The starting design is a nanobody of 125 residues, modelled against a bacterial HMA domain-containing protein. Its CDR3 runs alongside a strand of the target, while its framework and other loops meet a neighbouring helix.

Target sequence: MKNYETVLKVTGMTCAHCAAHVTEELSALAGTEKVTVDLRPEGTSSVSVISSRQPGDQELREAVAEAGSYTVTDIIR

Starting design: QVQLQESGGGLVQPGGSLRLSCAASGFTISDYLMGWFRQAPGKEREFVAASDERMGTTNYADSVKGRFTISTDNAKNTVYLQMNSLNSGDTAVYYCAALAVTVGGGDTSGLDNYWGQGTQVTVSS

Structure prediction before any mutation:
């Protein structure tokens, strides 16, 4: 079965532990199979979510908000 | 086959020490952000410590700073968590994780997140 890929553009993640926390919260969403982070501390980081269902915008934004004071600037599908 | 296998957990008195080990197979630990997480009964899993040799960084949760030390042995492909001055608040199942994080446009195409099965640490008098 083909999985969905969703890329989040996120600002405010400045360290490895920030990325670890975001990874944990996104991985807890139902259907998530893989989360990868390209961390850009001084700019916009890219977070890729591979999942068995397409996550909604609100649940993605809420998961990132649970990890900390980060801003999702774009969601690319 | 990728595996992370934690060991070194057990029962320890308050003020005591334990060293957890996480032996990795199927990937090279220096390519990942290696981390320790813990989950106490009835609570959500929380971050403990992380090490990334690519970035040359270590990070700790505030609750363990100065007491816990994360380290690696690349020859054994193993990550350690030295836990000193243990107290009852440290009782939890500790999980080792390899996280698919790169910095500055690194290639994530070969990376995935991996989690161990957990090892129990119990601090009681």
């Amino acid at each position: 079965m083909k999985n969905y890929e969703t890329v989040l553009k996120v600002t405010g993640m400045t360290c490895a532990h920030c990325a670890a926390h975001v990874t944990e919260e996104l991985s807890a969403l139902a259907g998530t199979e893989k989360v990868t982070v390209d961390l850009r501390p001084e700019g916009t980081s890219s977070v890729s979510v591979i999942s068995s269902r397409q996550p909604g915008d609100q649940e993605l934004r809420e998961a990132v908000a649970e990890a900390g004071s980060y801003t999702v600037t774009d969601i690319i599908r | 086959q990728v595996q992370l296998q934690e060991s070194g957990g057990g029962l320890v008195q308050p003020g005591g020490s334990l060293r957890l080990s996480c032996a990795a197979s199927g990937f090279t630990i220096s390519d990942y952000l290696m981390g320790w997480f813990r989950q106490a009964p009835g609570k959500e899993r929380e971050f403990v410590a992380a090490s990334d040799e690519r970035m040359g960084t270590t990070n700790y949760a505030d609750s363990v700073k100065g007491r816990f030390t994360i380290s690696t042995d690349n020859a054994k492909n193993t990550v350690y968590l030295q836990m000193n001055s243990l107290n009852s608040g440290d009782t939890a199942v500790y999980y080792c994780a390899a996280l698919a994080v790169t910095v500055g446009g690194g290639d994530t195409s070969g990376l995935d997140n991996y989690w161990g099965q957990g090892t129990q640490v119990t601090v009681s008098s």

Every structure and binding outcome here is computed, and none comes from measurement. Residues are numbered sequentially along each chain, not by an antibody scheme.

Binder A100, T102 and G104 pair backbone to backbone with target V37 and L39, and binder G105, L111 and N113 add hydrogen bonds to target D38, K34 and V35, respectively. On the helix, target A16, H17, A19, A20 and E24 are covered by binder L33, F37, F47, N59, L99 and V101, and binder R45 forms a salt bridge with target E24. This is the initial working design, and each new design is built on and compared with the working design of the moment.

By the model's reckoning, the T108Y design is a weaker binder than the working design. Binder T108 rests against target T36, whereas the tyrosine variant cannot be placed with confidence. The ring may be too large for a site that suits threonine.

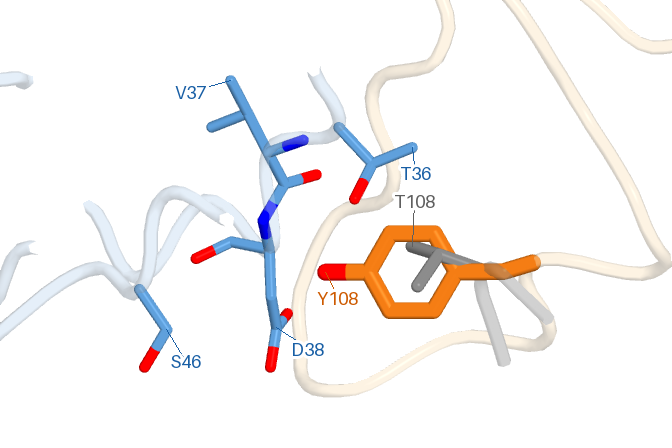
T108Y near target T36, V37, D38 and S46, with the old side chain gray, the new one orange and target residues blue. These views use one predicted model apiece and draw its polar contacts as dashes; the text follows the consensus of the predictions, so the two can differ.

The G105L replacement has a neutral predicted effect and is not kept. Binder G105 hydrogen bonds through its backbone to target D38, while leucine only grazes target D38 and R40. The position seems to have room for a side chain but little to offer a hydrophobic one.

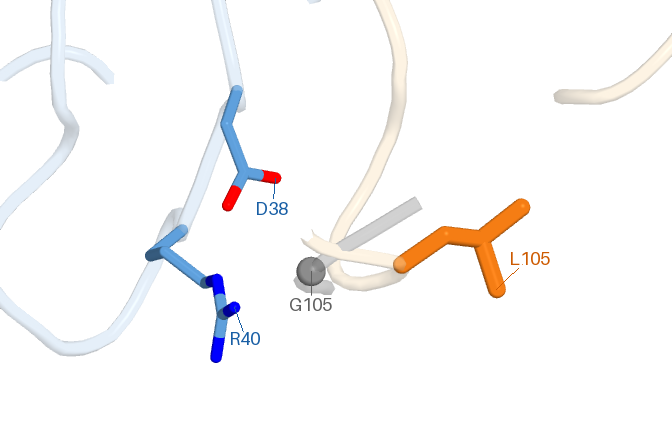
G105L beside target D38 and R40.

The binder bearing L111E is expected to stick to the target less well than the working design. The backbone of binder L111 hydrogen bonds to target K34, and with glutamate no reliable arrangement emerges. Having a target lysine nearby is apparently not enough to make an acid useful here.

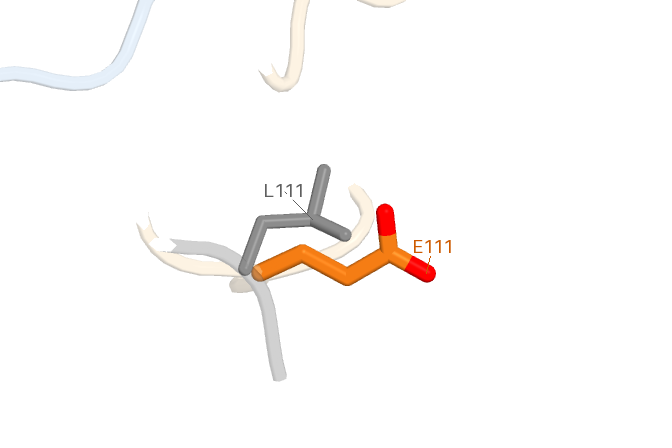
L111E, with no target residue close enough to be drawn.

The design combining G104R and D112E is computed to be about as good a binder as the working design. Binder R104 keeps the backbone pairing with target L39 and adds contact with P41. Binder E112 lies against target K34, as the aspartate does, and adds a salt bridge, plausibly through its longer reach. The backbone of binder S109 also gains a hydrogen bond to that lysine. The extra contacts bring no clear benefit, and neither replacement is kept.

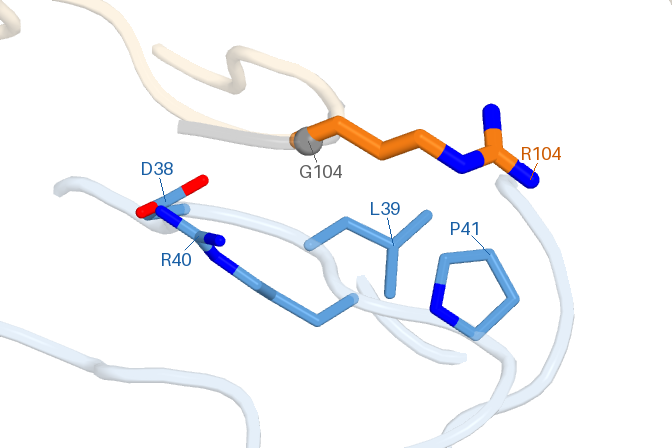
G104R with target D38, L39, R40 and P41.

Together, S109L and N113Q are predicted to be unfavorable for binding. Binder S109 only brushes target K34, while binder N113 hydrogen bonds to the backbone of target V35. Neither new residue has a dependable placement. The longer glutamine may misalign that bond, but the two effects cannot be separated.

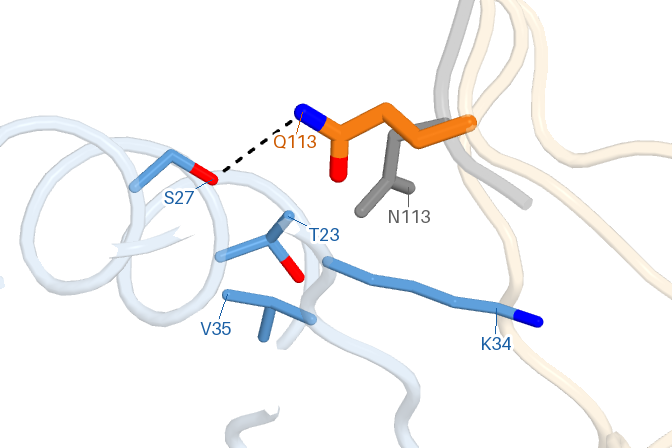
N113Q among target T23, S27, K34 and V35.

With L111R, the binder holds the target less well in the model than the working design does. Leucine's backbone bond to target K34 again gives way to an uncertain pose. Since both charges fare poorly, the hydrophobic leucine may support the shape of CDR3 itself.

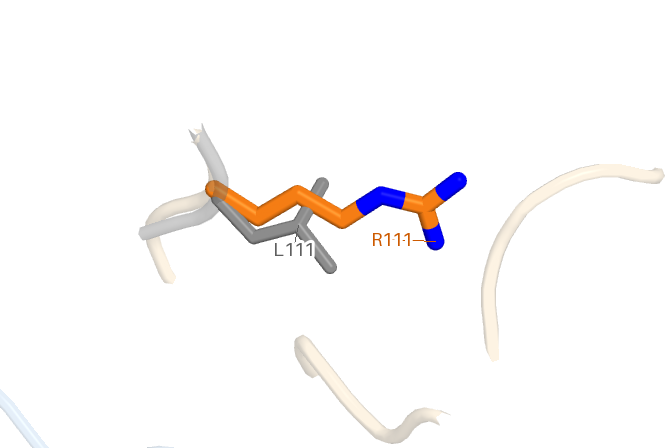
L111R, with no target residue within drawing distance.

The model makes the A100Q design a weaker binder than the working design. Binder A100 sits against target T36 and pairs with the backbone of target V37, but the glutamine variant has no well-defined position. Backbone pairing draws the chains close, which probably leaves little space for a long side chain here.

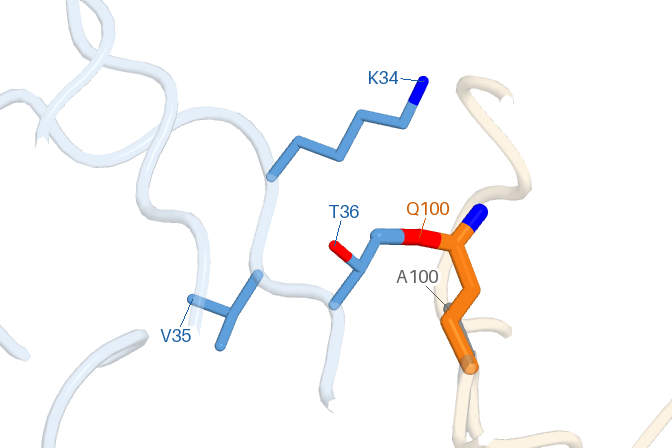
A100Q next to target K34, V35 and T36.

The computed effect of N113S is unfavorable. Asparagine bonds to the backbone of target V35, and the serine variant cannot be reliably positioned. Serine may be too short to reach. Read alongside the earlier design containing glutamine, this suggests that asparagine's length and geometry matter.

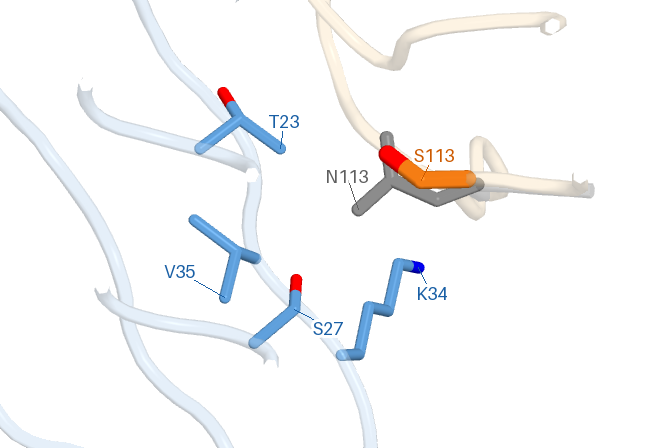
N113S among target T23, S27, K34 and V35.

The binder carrying G104S is predicted to stick about as well as the working design. Serine retains glycine's pairing with target L39 and adds a backbone hydrogen bond to target D38. As with arginine, the main chain appears to do the work whatever the side chain. The replacement is not kept.

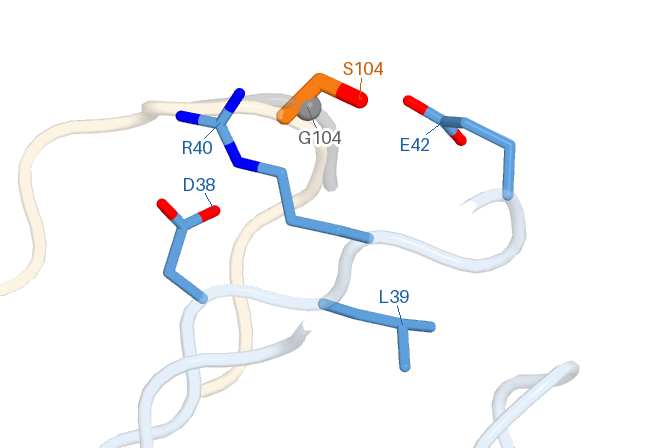
G104S with target D38, L39, R40 and E42.

By the model's estimate, the design with L111F and D112I binds more weakly than the working design. Both original residues engage target K34, L111 by a backbone bond and D112 by packing, and the variant's placement is uncertain. A bulkier ring or the loss of an acid beside the lysine could be responsible.

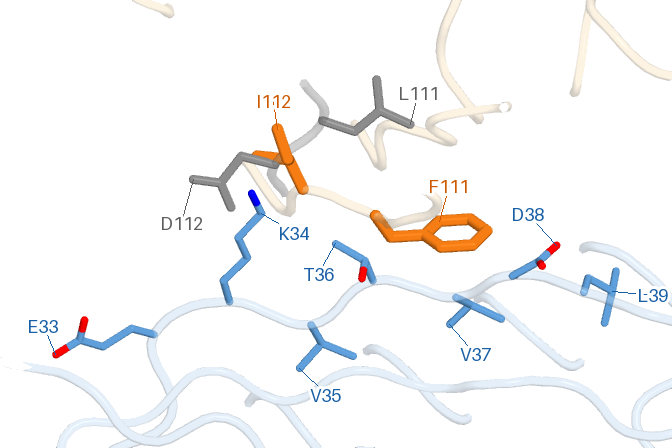
L111F and D112I laid onto the earlier design's pose, along target residues E33 to L39.

The V101L replacement is predicted to be unfavorable for binding. Binder V101 fits against target A19 and V37, where helix meets strand, and the leucine variant yields no trustworthy pose. Both side chains are hydrophobic, so the likely difficulty is size or shape. Valine's branching close to the backbone also suits an extended chain.

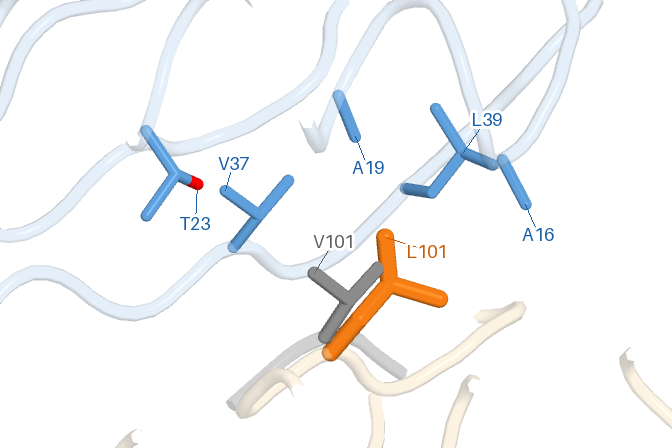
V101L facing target A16, A19, T23, V37 and L39.

The binder bearing D52F is expected to stick to the target better than the working design. Binder D52, in CDR2, has no steady contact, whereas phenylalanine lies against target A16. Exchanging a charge for a ring probably gives this small nonpolar patch a better cover. Elsewhere, binder G104 gains a backbone bond to target D38, and binder V103 eases away from target L39. D52F enters the working design.

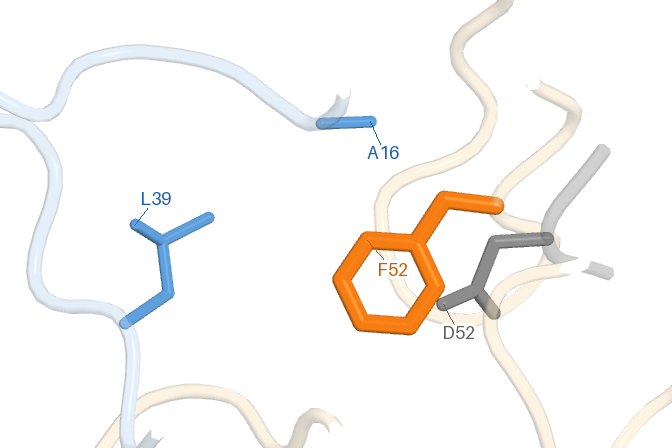
D52F beside target A16 and L39.

In the model, the V103F design is a stronger binder than the working design. Binder V103 now only skims target D38 and L39, while phenylalanine reaches target P41. Aromatic rings often stack well on proline, which may outweigh the loss of a hydrogen bond that binder T102 makes to target D38 in the working design. V103F is carried forward with D52F.

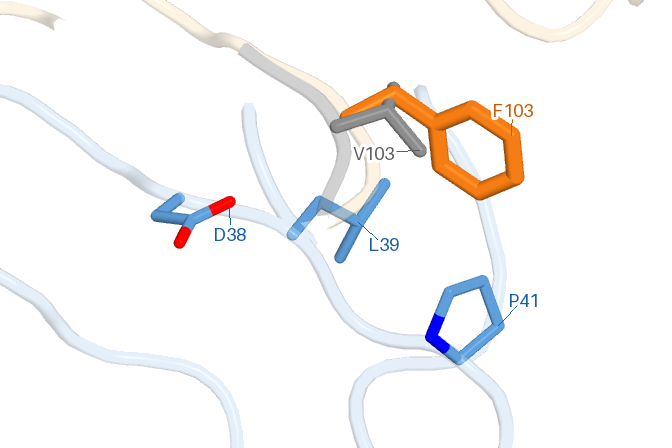
V103F with target D38, L39 and P41.

The modelled effect of M55L on binding is unfavorable. Binder M55, in CDR2, lightly touches target T14, C15, A16, L39 and P41, but leucine makes no lasting contact. The flexible, unbranched methionine may follow this surface in a way leucine cannot. Binder T102 regains its bond to target D38, evidently without compensating, and methionine stays.

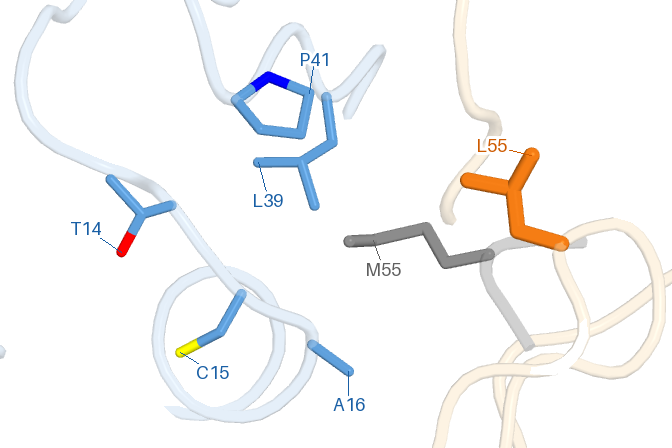
M55L near target T14, C15, A16, L39 and P41.

With F52Y, the binder is predicted to hold the target less well than the working design. Phenylalanine's contact with target A16 disappears, and tyrosine finds no steady partner. Binder F103 shifts from target P41 to A16 and L39, while binder T102 recovers its bond to target D38. Like the original aspartate, the hydroxyl may be too polar for this patch. F52 is retained.

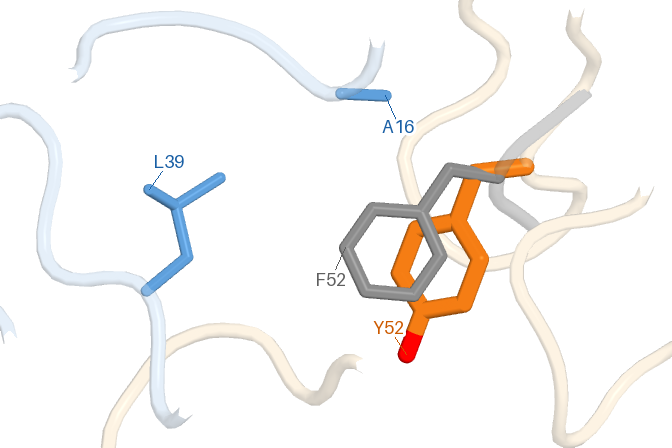
F52Y beside target A16 and L39.

By the model's reckoning, the design with N59D and G104N is a far stronger binder than the working design. Beforehand, binder N59 lies against target H17 and hydrogen bonds to the backbone of both A16 and H17. Aspartate keeps the H17 contacts only. Binder N104 preserves the pairing with target L39 but gives up glycine's bond to target D38, which binder T102 now engages.

These contacts do not readily explain so large a gain. A carboxylate may suit the start of the target helix, where backbone NH groups are exposed, but neither replacement is tested alone. Both enter the working design.

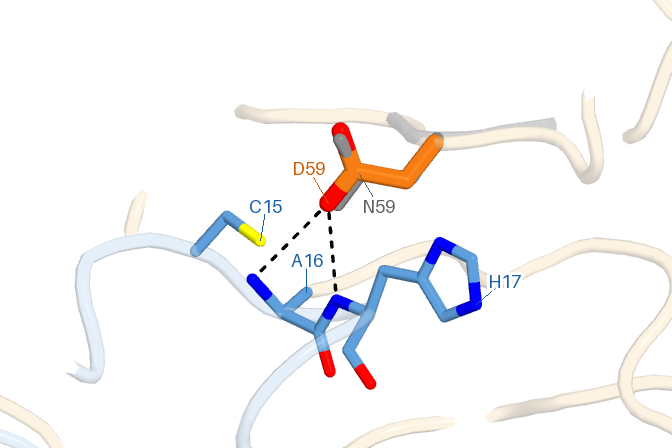
N59D with target C15, A16 and H17.

The combination of L33I and F103L is predicted to be strongly unfavorable for binding. Binder residue 33, in CDR1, contacts target A16 as either leucine or isoleucine. Binder L103 keeps the contact with target P41 and adds L39. However, binder D59 loses its bond to the target H17 backbone, and binder T102 loses its bond to target D38. Altered hydrophobic shapes may thus disturb polar contacts elsewhere, though neither replacement can be singled out. Neither is kept.

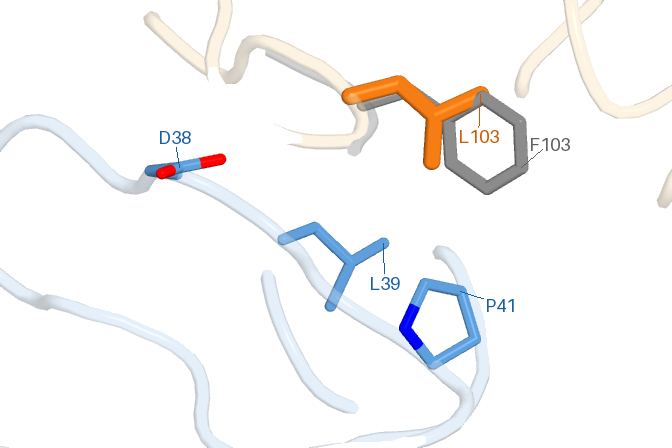
F103L with target D38, L39 and P41.

The best design overall carries D52F, N59D, V103F and G104N. It is predicted to bind far better than the starting design, and its interface is modelled with confidence.

Final design: QVQLQESGGGLVQPGGSLRLSCAASGFTISDYLMGWFRQAPGKEREFVAASFERMGTTDYADSVKGRFTISTDNAKNTVYLQMNSLNSGDTAVYYCAALAVTFNGGDTSGLDNYWGQGTQVTVSS

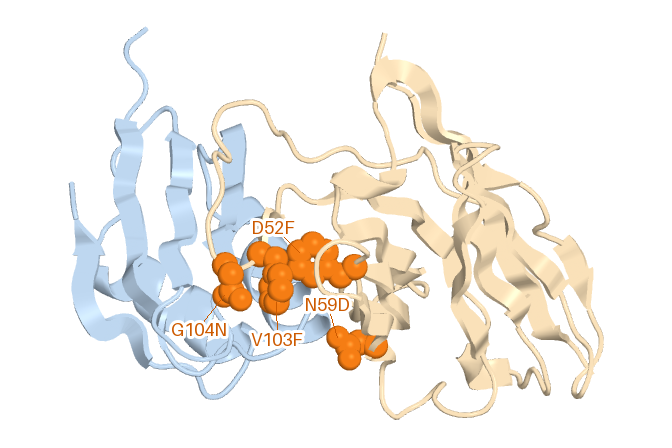
The whole final complex, with the target pale blue, the binder pale orange and the side chains that differ from the start as orange spheres.

For this target, the predictions favor a CDR3 that follows target K34 to L39 closely, pairing backbones through binder positions 100, 102 and 104. They prefer compact side chains at binder A100, V101 and T108, leucine at 111, and asparagine at 113 to reach the target V35 backbone. Binder positions 104 and 105 are more tolerant, although added contacts there do not by themselves promise a gain.

Around target A16 and P41, the predictions favor nonpolar cover from phenylalanines at binder 52 and 103 and a flexible methionine at 55. They also favor aspartate at binder 59, against target H17, in combination with asparagine at 104. On the binder, they argue against extra bulk at 100, 101 or 108, either charge at 111, serine at 113, a hydroxyl on the ring at 52, leucine at 55, and the joint change to isoleucine at 33 and leucine at 103.